Changing a minibinder against TonB, mutant by mutant

The target is the protein TonB from Gammaproteobacteria.

Target sequence: MKNNNTAPARTAPSTSTAAAKPTVTAPSGPRAISRVQPSYPARAQALRIEGTVRVKFDVSPDGRIDNLQILSAQPANMFEREVKSAMRRWRYEQGRPGTGVTMTIKFRLNGVEIN

Starting binder sequence: SLEEEIIDRFLDEFDELLDMYEDGEINFRQLARKFRRAFRNYIRNGGRRDPTRYLDDEEKEIFYELLREYYEYERQ

Here is the predicted structure of the unmutated complex.
């Protein structure tokens, strides 16, 4: 067996390949209509710092994010502002609320990934 | 709805103020002054919802500090 059909593949679990795209594959989760991508902070760009922010939030019935929390940020105090700014502009399908949705946002020098 | 547009406009402005403050473009006193204008405009435009709905704990803390300073200023 060649790992040929396993190595990729993260294709199923790594739907993060659509990092900038809404995570709409959740069976019962909220469905994103529009997710503004976070900007890369200028300071982090200049210092070539990459990072990861994990968030938890609810989606209200009117399609807005509610109760946003930063679960972790590595490094701290670098990317959170941009994540919060972008997420305030996110819109989800009305009538499909959810609680405790988690996501990971990765800041890489070649682009921001959301999964 | 008009209510949603009013709070969205305020939150966009607040986000810009926080960005300027965190980048060092303005200090806390300047932030407080700009916040007072933004919040007064929010109220005058009919804003009634709690703006902290989308804010995390750290943002809530600074928002409440700014709000406290707003009310103290208005009482002078």
């Amino acid at each position: 067996m060649k790992n040929n059909n396993t190595a990729p593949a993260r294709t199923a679990p790594s739907t993060s390949t659509a990092a900038a795209k809404p995570t709409v594959t959740a069976p019962s989760g909220p469905r994103a209509i529009s997710r503004v991508q976070p900007s890369y902070p200028a300071r982090a760009q200049a210092l070539r710092i990459e990072g990861t922010v994990r968030v938890k939030f609810d989606v209200s019935p009117d399609g807005r994010i509610d109760n946003l929390q930063i679960l972790s940020a590595q490094p701290a105090n670098m990317f959170e502002r941009e994540v919060k700014s972008a997420m305030r502009r996110w819109r989800y399908e009305q009538g499909r609320p959810g609680t405790g949705v988690t996501m990971t946002i990765k800041f890489r020098l070649n682009g921001v990934e959301i999964n | 709805s008009l209510e949603e547009e009013i709070i969205d406009r305020f939150l966009d402005e607040f986000d810009e103020l926080l960005d300027m403050y965190e980048d060092g473009e303005i200090n806390f006193r300047q932030l407080a002054r700009k916040f007072r204008r933004a919040f007064r405009n929010y109220i005058r435009n009919g804003g009634r919802r709690d703006p902290t709905r989308y804010l995390d704990d750290e943002e809530k803390e600074i928002f409440y500090e700014l709000l406290r300073e707003y009310y103290e200023y208005e009482r002078q």

Every structure and outcome here is a computed prediction, and none has been measured.

The first mutant changes the binder's glutamate 4 to aspartate, in helix 1, where Glu4 only grazes the target's Arg64. It ranks level with the starting design, which remains the baseline. Asp4 forms a salt bridge with Arg64, but the binder's Asp15 stops packing against the target's Ser85, so the effects may cancel.

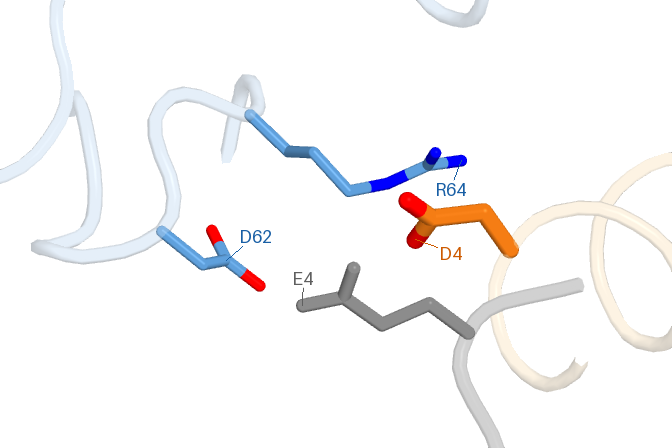
Glutamate 4 to aspartate near the target's Asp62 and Arg64, with the old side chain gray, the new one orange and target residues blue. These views use one predicted model apiece and draw its polar contacts as dashes; the text follows the consensus of the predictions, so the two can differ.

Further along helix 1, glutamate 22 becomes asparagine. Glu22 has a salt bridge to the target's Arg81. The mutant ranks lower and has no reliable placement on the target. A shorter, neutral amide presumably cannot replace that charge pair.

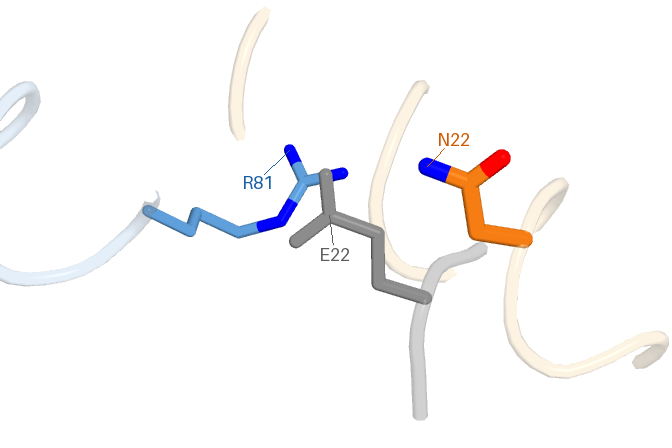
Glutamate 22 to asparagine beside the target's Arg81.

In the binder's loop, leucine 55 changes to glutamate and aspartate 56 to leucine. Leu55 brushes the target's Arg88, while Asp56 rests on Lys84 and pairs with its charge. The ranking drops, and the binding mode becomes uncertain. Losing the salt bridge is a plausible cause, though either change could be responsible.

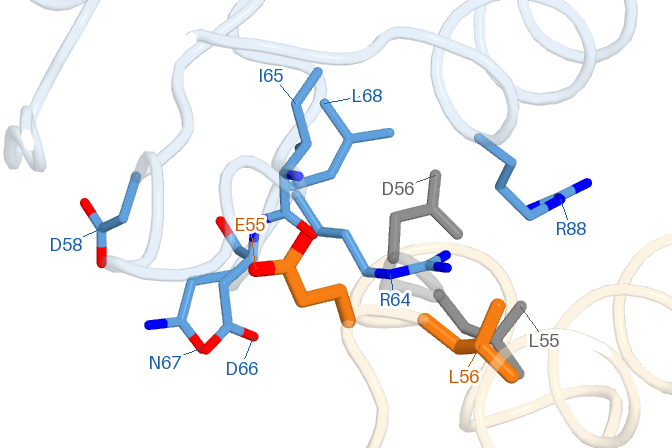
Leucine 55 to glutamate and aspartate 56 to leucine, with target residues including Leu68 and Arg88.

Next, aspartate 15 goes to leucine and aspartate 19 to asparagine, both in helix 1. Asp15 bridges to the target's Arg81 and Arg88 and hydrogen-bonds to Ser85; Asp19 lies near the like-charged Glu82. This pair ranks lower, with no dependable docking. Any relief of repulsion at 19 is probably outweighed by the loss of Asp15's polar contacts.

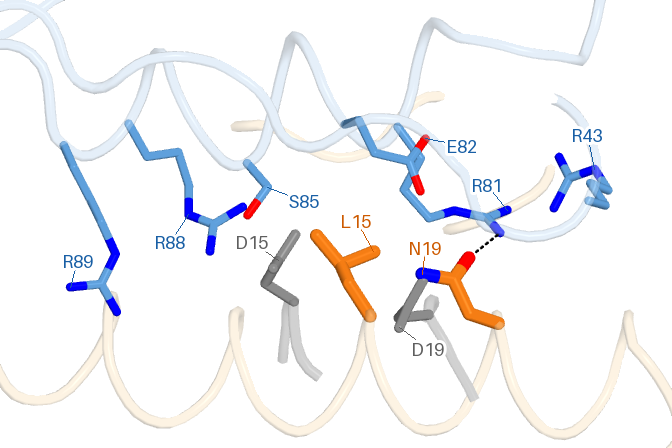
Aspartate 15 to leucine and aspartate 19 to asparagine, with target residues including Arg81, Glu82, Ser85 and Arg88.

Another mutant combines tyrosine 54 to aspartate, in the loop, with glutamate 59 to threonine, in helix 3. Tyr54 lies against the target's Arg64, and Glu59 pairs with Arg81 and Arg88. It ranks below the baseline and finds no settled position. Lost packing, lost charge or both could explain this.

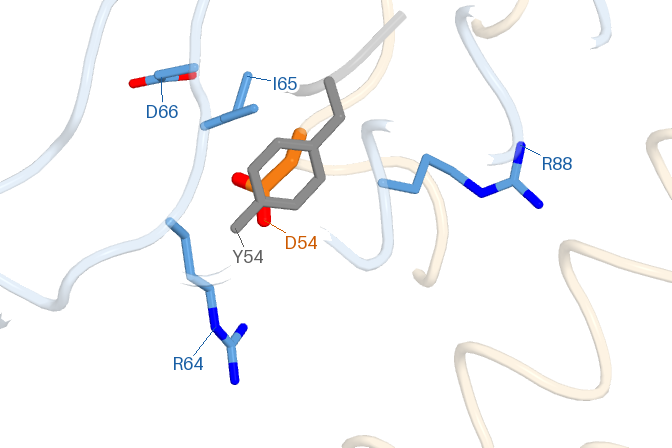
Tyrosine 54 to aspartate, with the target's Arg64, Ile65, Asp66 and Arg88.

Aspartate 56, the partner of the target's Lys84, now changes alone to tyrosine. The result is a lower rank and an unreliable complex. A ring can pack against lysine but cannot balance its charge, which suggests that the acid matters here.

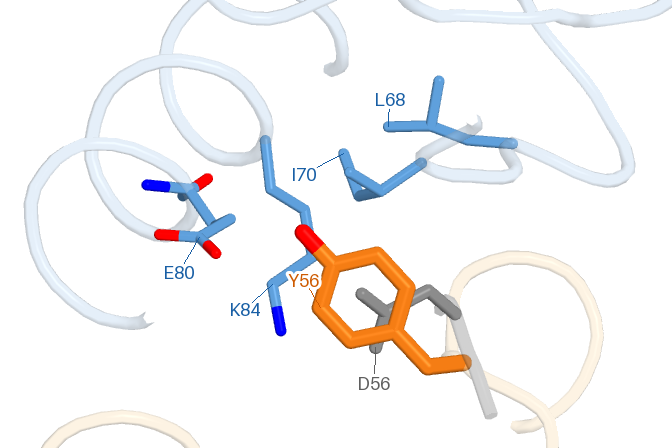
Aspartate 56 to tyrosine near the target's Leu68, Ile70, Glu80 and Lys84.

Changing the loop's arginine 53 to lysine alters a residue salt-bridged to the target's Asp62. The ranking is essentially unchanged, and the baseline stays. Lys53 makes only glancing contact with Asp66 and Asn67, so the original bridge seems dispensable.

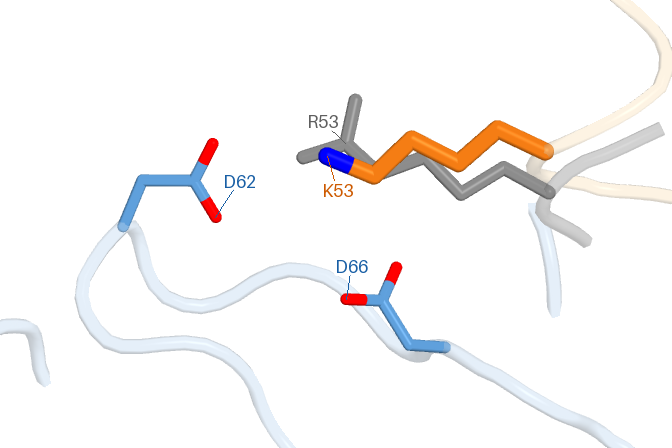
Arginine 53 to lysine, with the target's Asp62 and Asp66.

Tyrosine 54 to proline comes with glutamate 59 to methionine, again replacing the residues that meet the target's Arg64 and its Arg81 and Arg88. The mutant ranks lower and cannot be placed with confidence. Proline may distort the loop, and methionine carries no charge, but their effects cannot be separated.

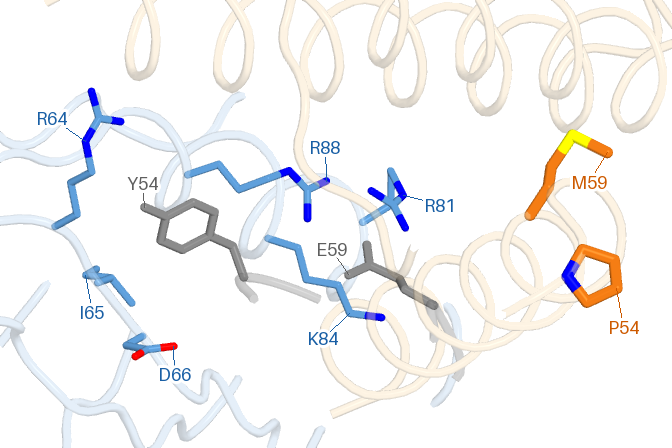
Tyrosine 54 to proline and glutamate 59 to methionine, with target residues including Arg64, Arg81 and Arg88.

Glutamate 4 to phenylalanine is paired with aspartate 19 to asparagine. The old residues sit loosely by the target's Arg64 and close to Glu82, respectively. Together the changes rank lower, leaving the docking in doubt. A bulky neutral ring may suit this basic patch poorly, although Asn19 could also be at fault.

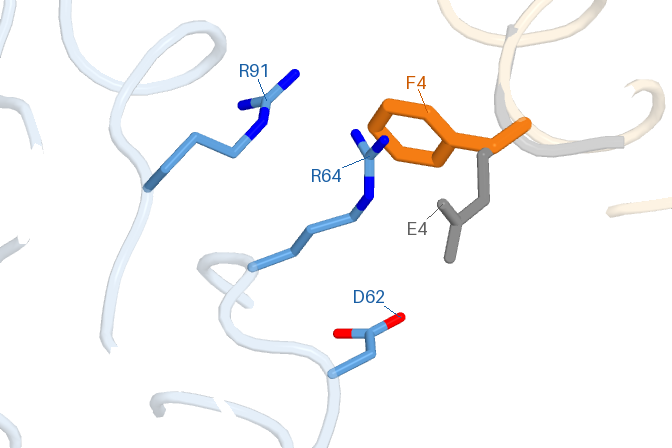
Glutamate 4 to phenylalanine near the target's Asp62, Arg64 and Arg91.

In helix 2, asparagine 41, which has no lasting contact with the target, becomes glutamate. The mutant ranks about even and is set aside. Glu41 also stays clear of the target, which probably explains the indifference.

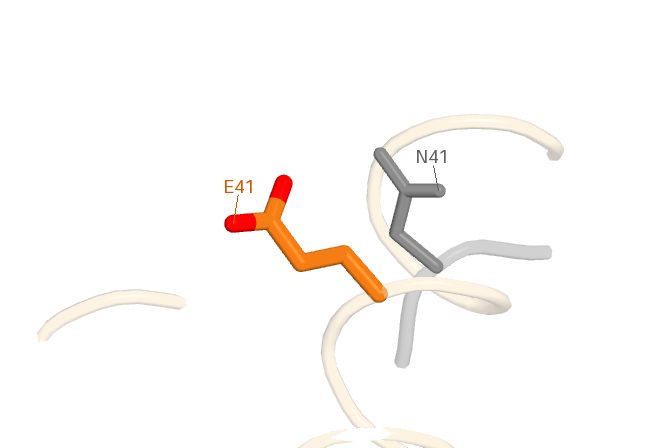
Asparagine 41 to glutamate, with no target residue close enough to draw.

Helix 1 then takes glutamate 4 to aspartate, leucine 18 to methionine and aspartate 19 to arginine. The old residues respectively skim the target's Arg64, pack against Arg81 and sit near Glu82. This mutant ranks higher and becomes the baseline, with all three changes kept. Asp4 bridges to Arg64, Met18 has no stable contact, and Arg19 lies against Arg81 despite their like charges. Arg81 trades the binder's Asp15 and Glu59 for Asp23, while the binder's Arg53 gains a bridge to the target's Asp66. Removing the repulsion with Glu82 may help, but no single change can be credited, and Asp4 alone made no difference.

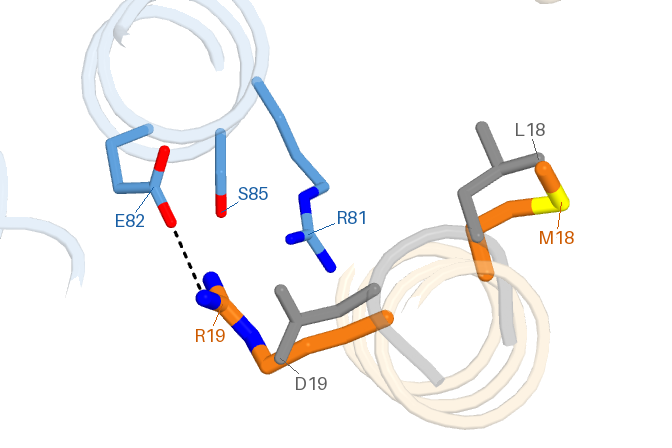
Leucine 18 to methionine and aspartate 19 to arginine, with the target's Arg81, Glu82 and Ser85.

Asparagine 45, another helix 2 residue without a steady partner on the target, changes to alanine. The rank holds level, and the change is not kept. Ala45 makes no lasting contact either, so the interface likely has little to gain or lose.

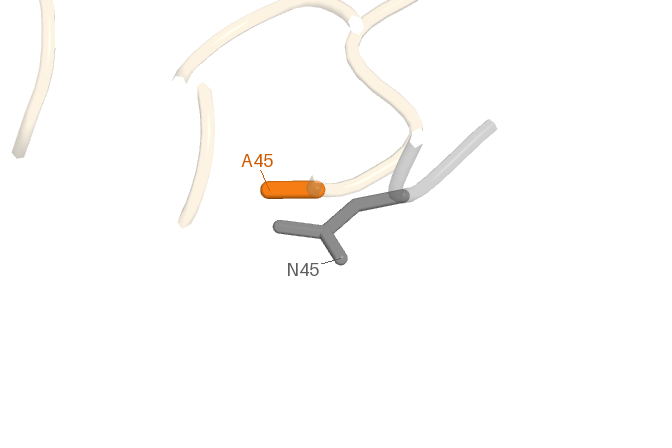
Asparagine 45 to alanine, with no target residue near enough to show.

Isoleucine 7 to tryptophan, in helix 1, accompanies leucine 55 to serine. Ile7 lightly touches the target's Arg64, and Leu55 by now packs against Arg88. The mutant ranks far lower, with no trustworthy arrangement on the target. Tryptophan may crowd its surroundings, or serine may remove needed nonpolar packing.

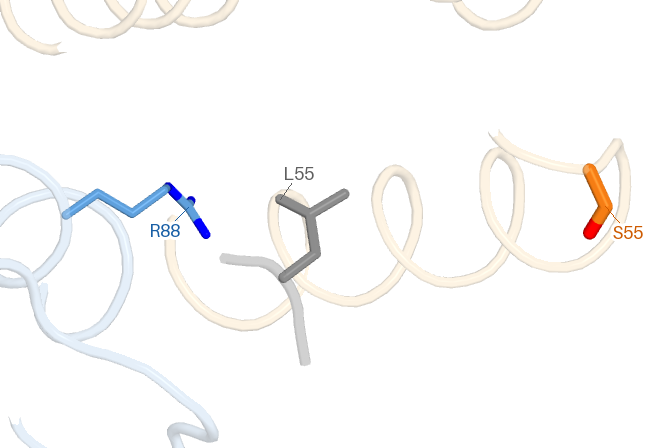
Leucine 55 to serine beside the target's Arg88.

Aspartate 15 to glutamate lengthens the side chain that hydrogen-bonds to the target's Ser85 and pairs with Arg88. Although the charge is preserved, the mutant ranks lower. Glu15 only grazes Arg81, Lys84 and Arg88. The binder's Asp12 picks up Arg88, but Asp8 and Asp23 lose their bridges to Arg91 and Arg81. The extra methylene apparently spoils a close fit.

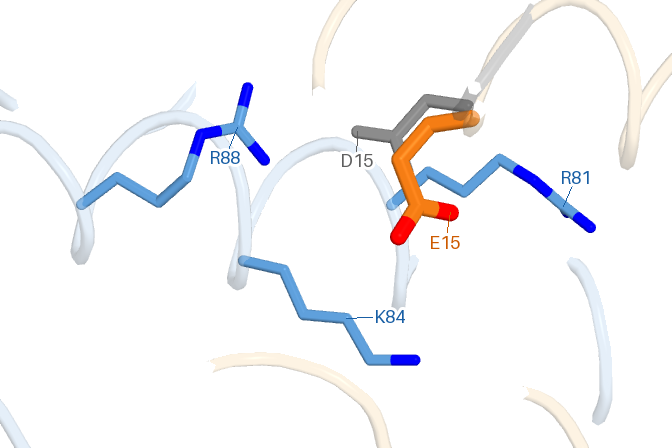
Aspartate 15 to glutamate, with the target's Arg81, Lys84 and Arg88.

Leucine 55, which leans on the target's Arg88, becomes isoleucine. It ranks below the baseline. Ile55 makes only faint contact with Leu68 and Arg88, and the binder's Arg53 loses a hydrogen bond to the target's Ser60. Isoleucine branches closer to the backbone, so shape seems to count as well as hydrophobicity.

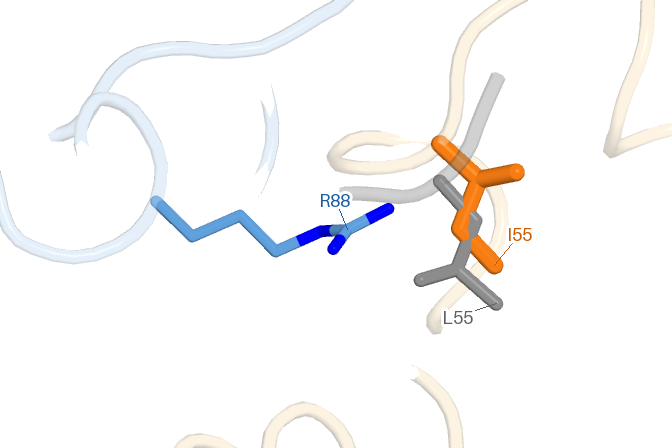
Leucine 55 to isoleucine beside the target's Arg88.

Aspartate 15 to glutamate returns with isoleucine 7 to alanine. Asp15 holds the target's Ser85 and Arg88, while Ile7 brushes Arg64. The ranking is lower. The binder shifts, leaving Ala7 without steady contact and Glu15 against Arg81, and its Asp8 abandons Arg64 and Arg91 for Arg88. Glu15 is the likely culprit, since it lowers the rank by itself.

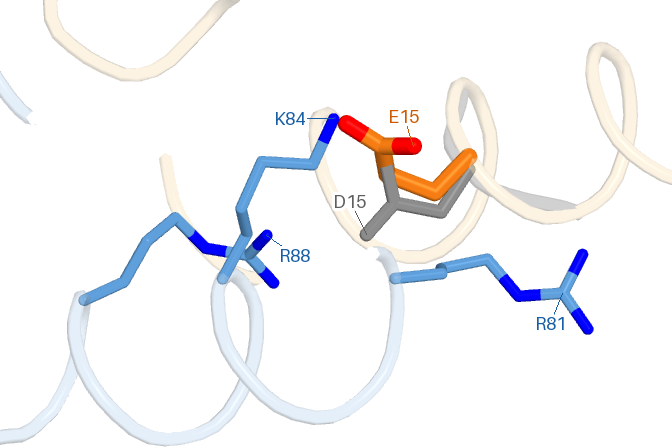
Aspartate 15 to glutamate in the double mutant, with the target's Arg81, Lys84 and Arg88.

Aspartate 15 to lysine reverses the charge facing the target's Ser85 and Arg88. This one ranks far lower and has no credible docking. A long positive side chain is probably repelled by the surrounding arginines. All the replacements tried here point to a need for a short acid.

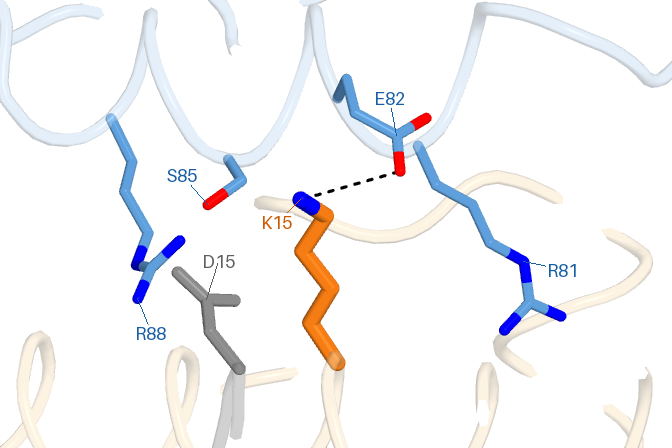
Aspartate 15 to lysine near the target's Arg81, Glu82, Ser85 and Arg88.

Leucine 11 changes to phenylalanine in helix 1. Leu11 packed against the target's Arg88 at the start but has no steady contact in the current baseline. The mutant ranks far higher and takes over as the baseline. Phe11 reaches Arg88, and its larger, flat ring likely fills a gap and favors contact with the positive guanidinium group. The binder's Asp4 also settles against Arg91, and Arg53 swaps its Asp66 bridge for a hydrogen bond to the target's backbone at Arg64.

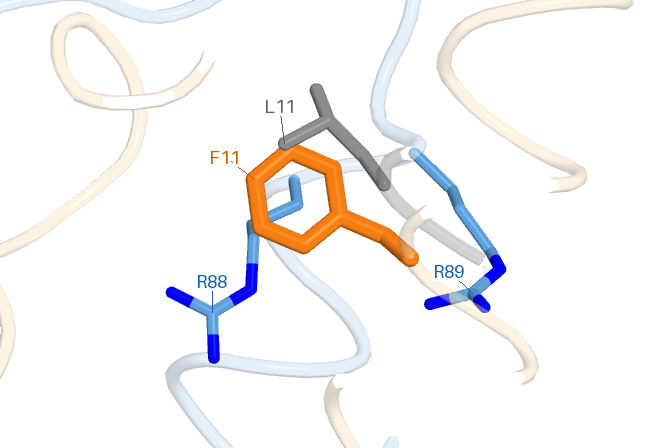
Leucine 11 to phenylalanine, with the target's Arg88 and Arg89.

Glutamate 5 to arginine, in helix 1, is combined with tyrosine 54 to methionine. Glu5 has no stable contact; Tyr54 packs against the target's Arg64 and Arg88 and hydrogen-bonds to Arg88 through its backbone. The mutant ranks higher, and both changes are kept. Arg5 has no steady partner, and Met54 preserves tyrosine's contacts. The binder's Arg49 takes over Ser60 and Asp62 from Arg53 and packs against Arg64. Flexible methionine may let the loop settle better, but neither change is tested alone.

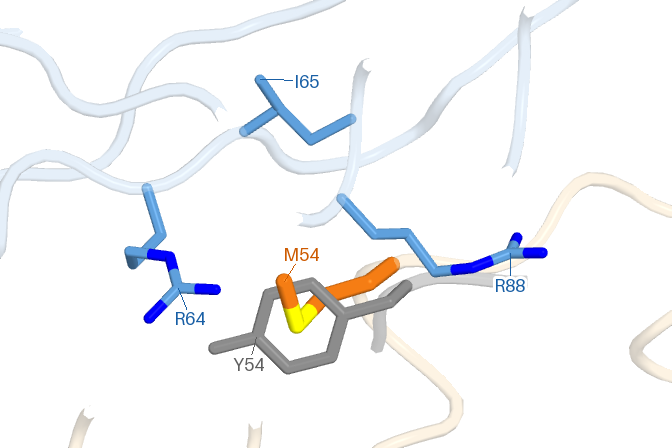
Tyrosine 54 to methionine, with the target's Arg64, Ile65 and Arg88.

This mutant is the best overall. It carries Asp4, Arg5, Phe11, Met18, Arg19 and Met54, ranks far higher than the start and has a confidently predicted interface.

Final binder sequence: SLEDRIIDRFFDEFDELMRMYEDGEINFRQLARKFRRAFRNYIRNGGRRDPTRMLDDEEKEIFYELLREYYEYERQ

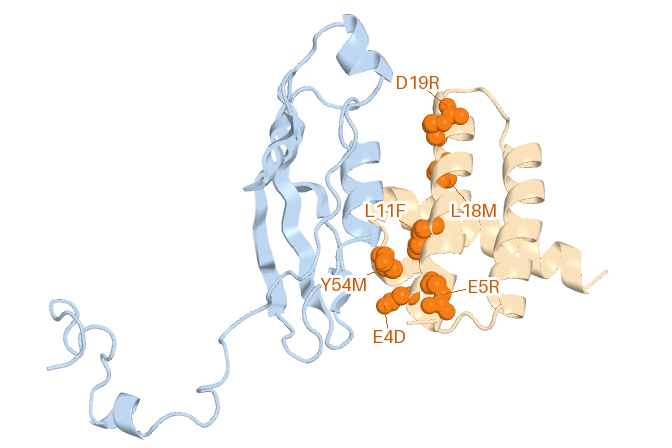
The final complex, with the target pale blue, the binder pale orange and the changed side chains as orange spheres.

The predictions favor a binder that meets TonB's basic surface with well-placed acids. Binder Asp4 and Asp8 pair with the target's Arg64 and Arg91, Asp12 with Arg89, Glu22 and Asp23 with Arg81, Asp56 with Lys84, and Glu59 with Lys84 and Arg88. Position 15 prefers aspartate specifically, reaching Ser85, Arg88 and Arg89. Around the target's Arg88, the models favor nonpolar packing from an aromatic ring at 11 and leucine at 55, with methionine fitting at 54. The binder's Arg49 and Arg53 answer the acidic patch at Asp62 and Asp66, while positions 41 and 45 tolerate the changes tried. The predictions argue against lengthening or reversing the acid at 15, neutralizing 22 or 56, and putting isoleucine at 55. Changes that remove the acid at 59 or add bulk at 4 or 7 also look unfavorable, though they are tested only in combination.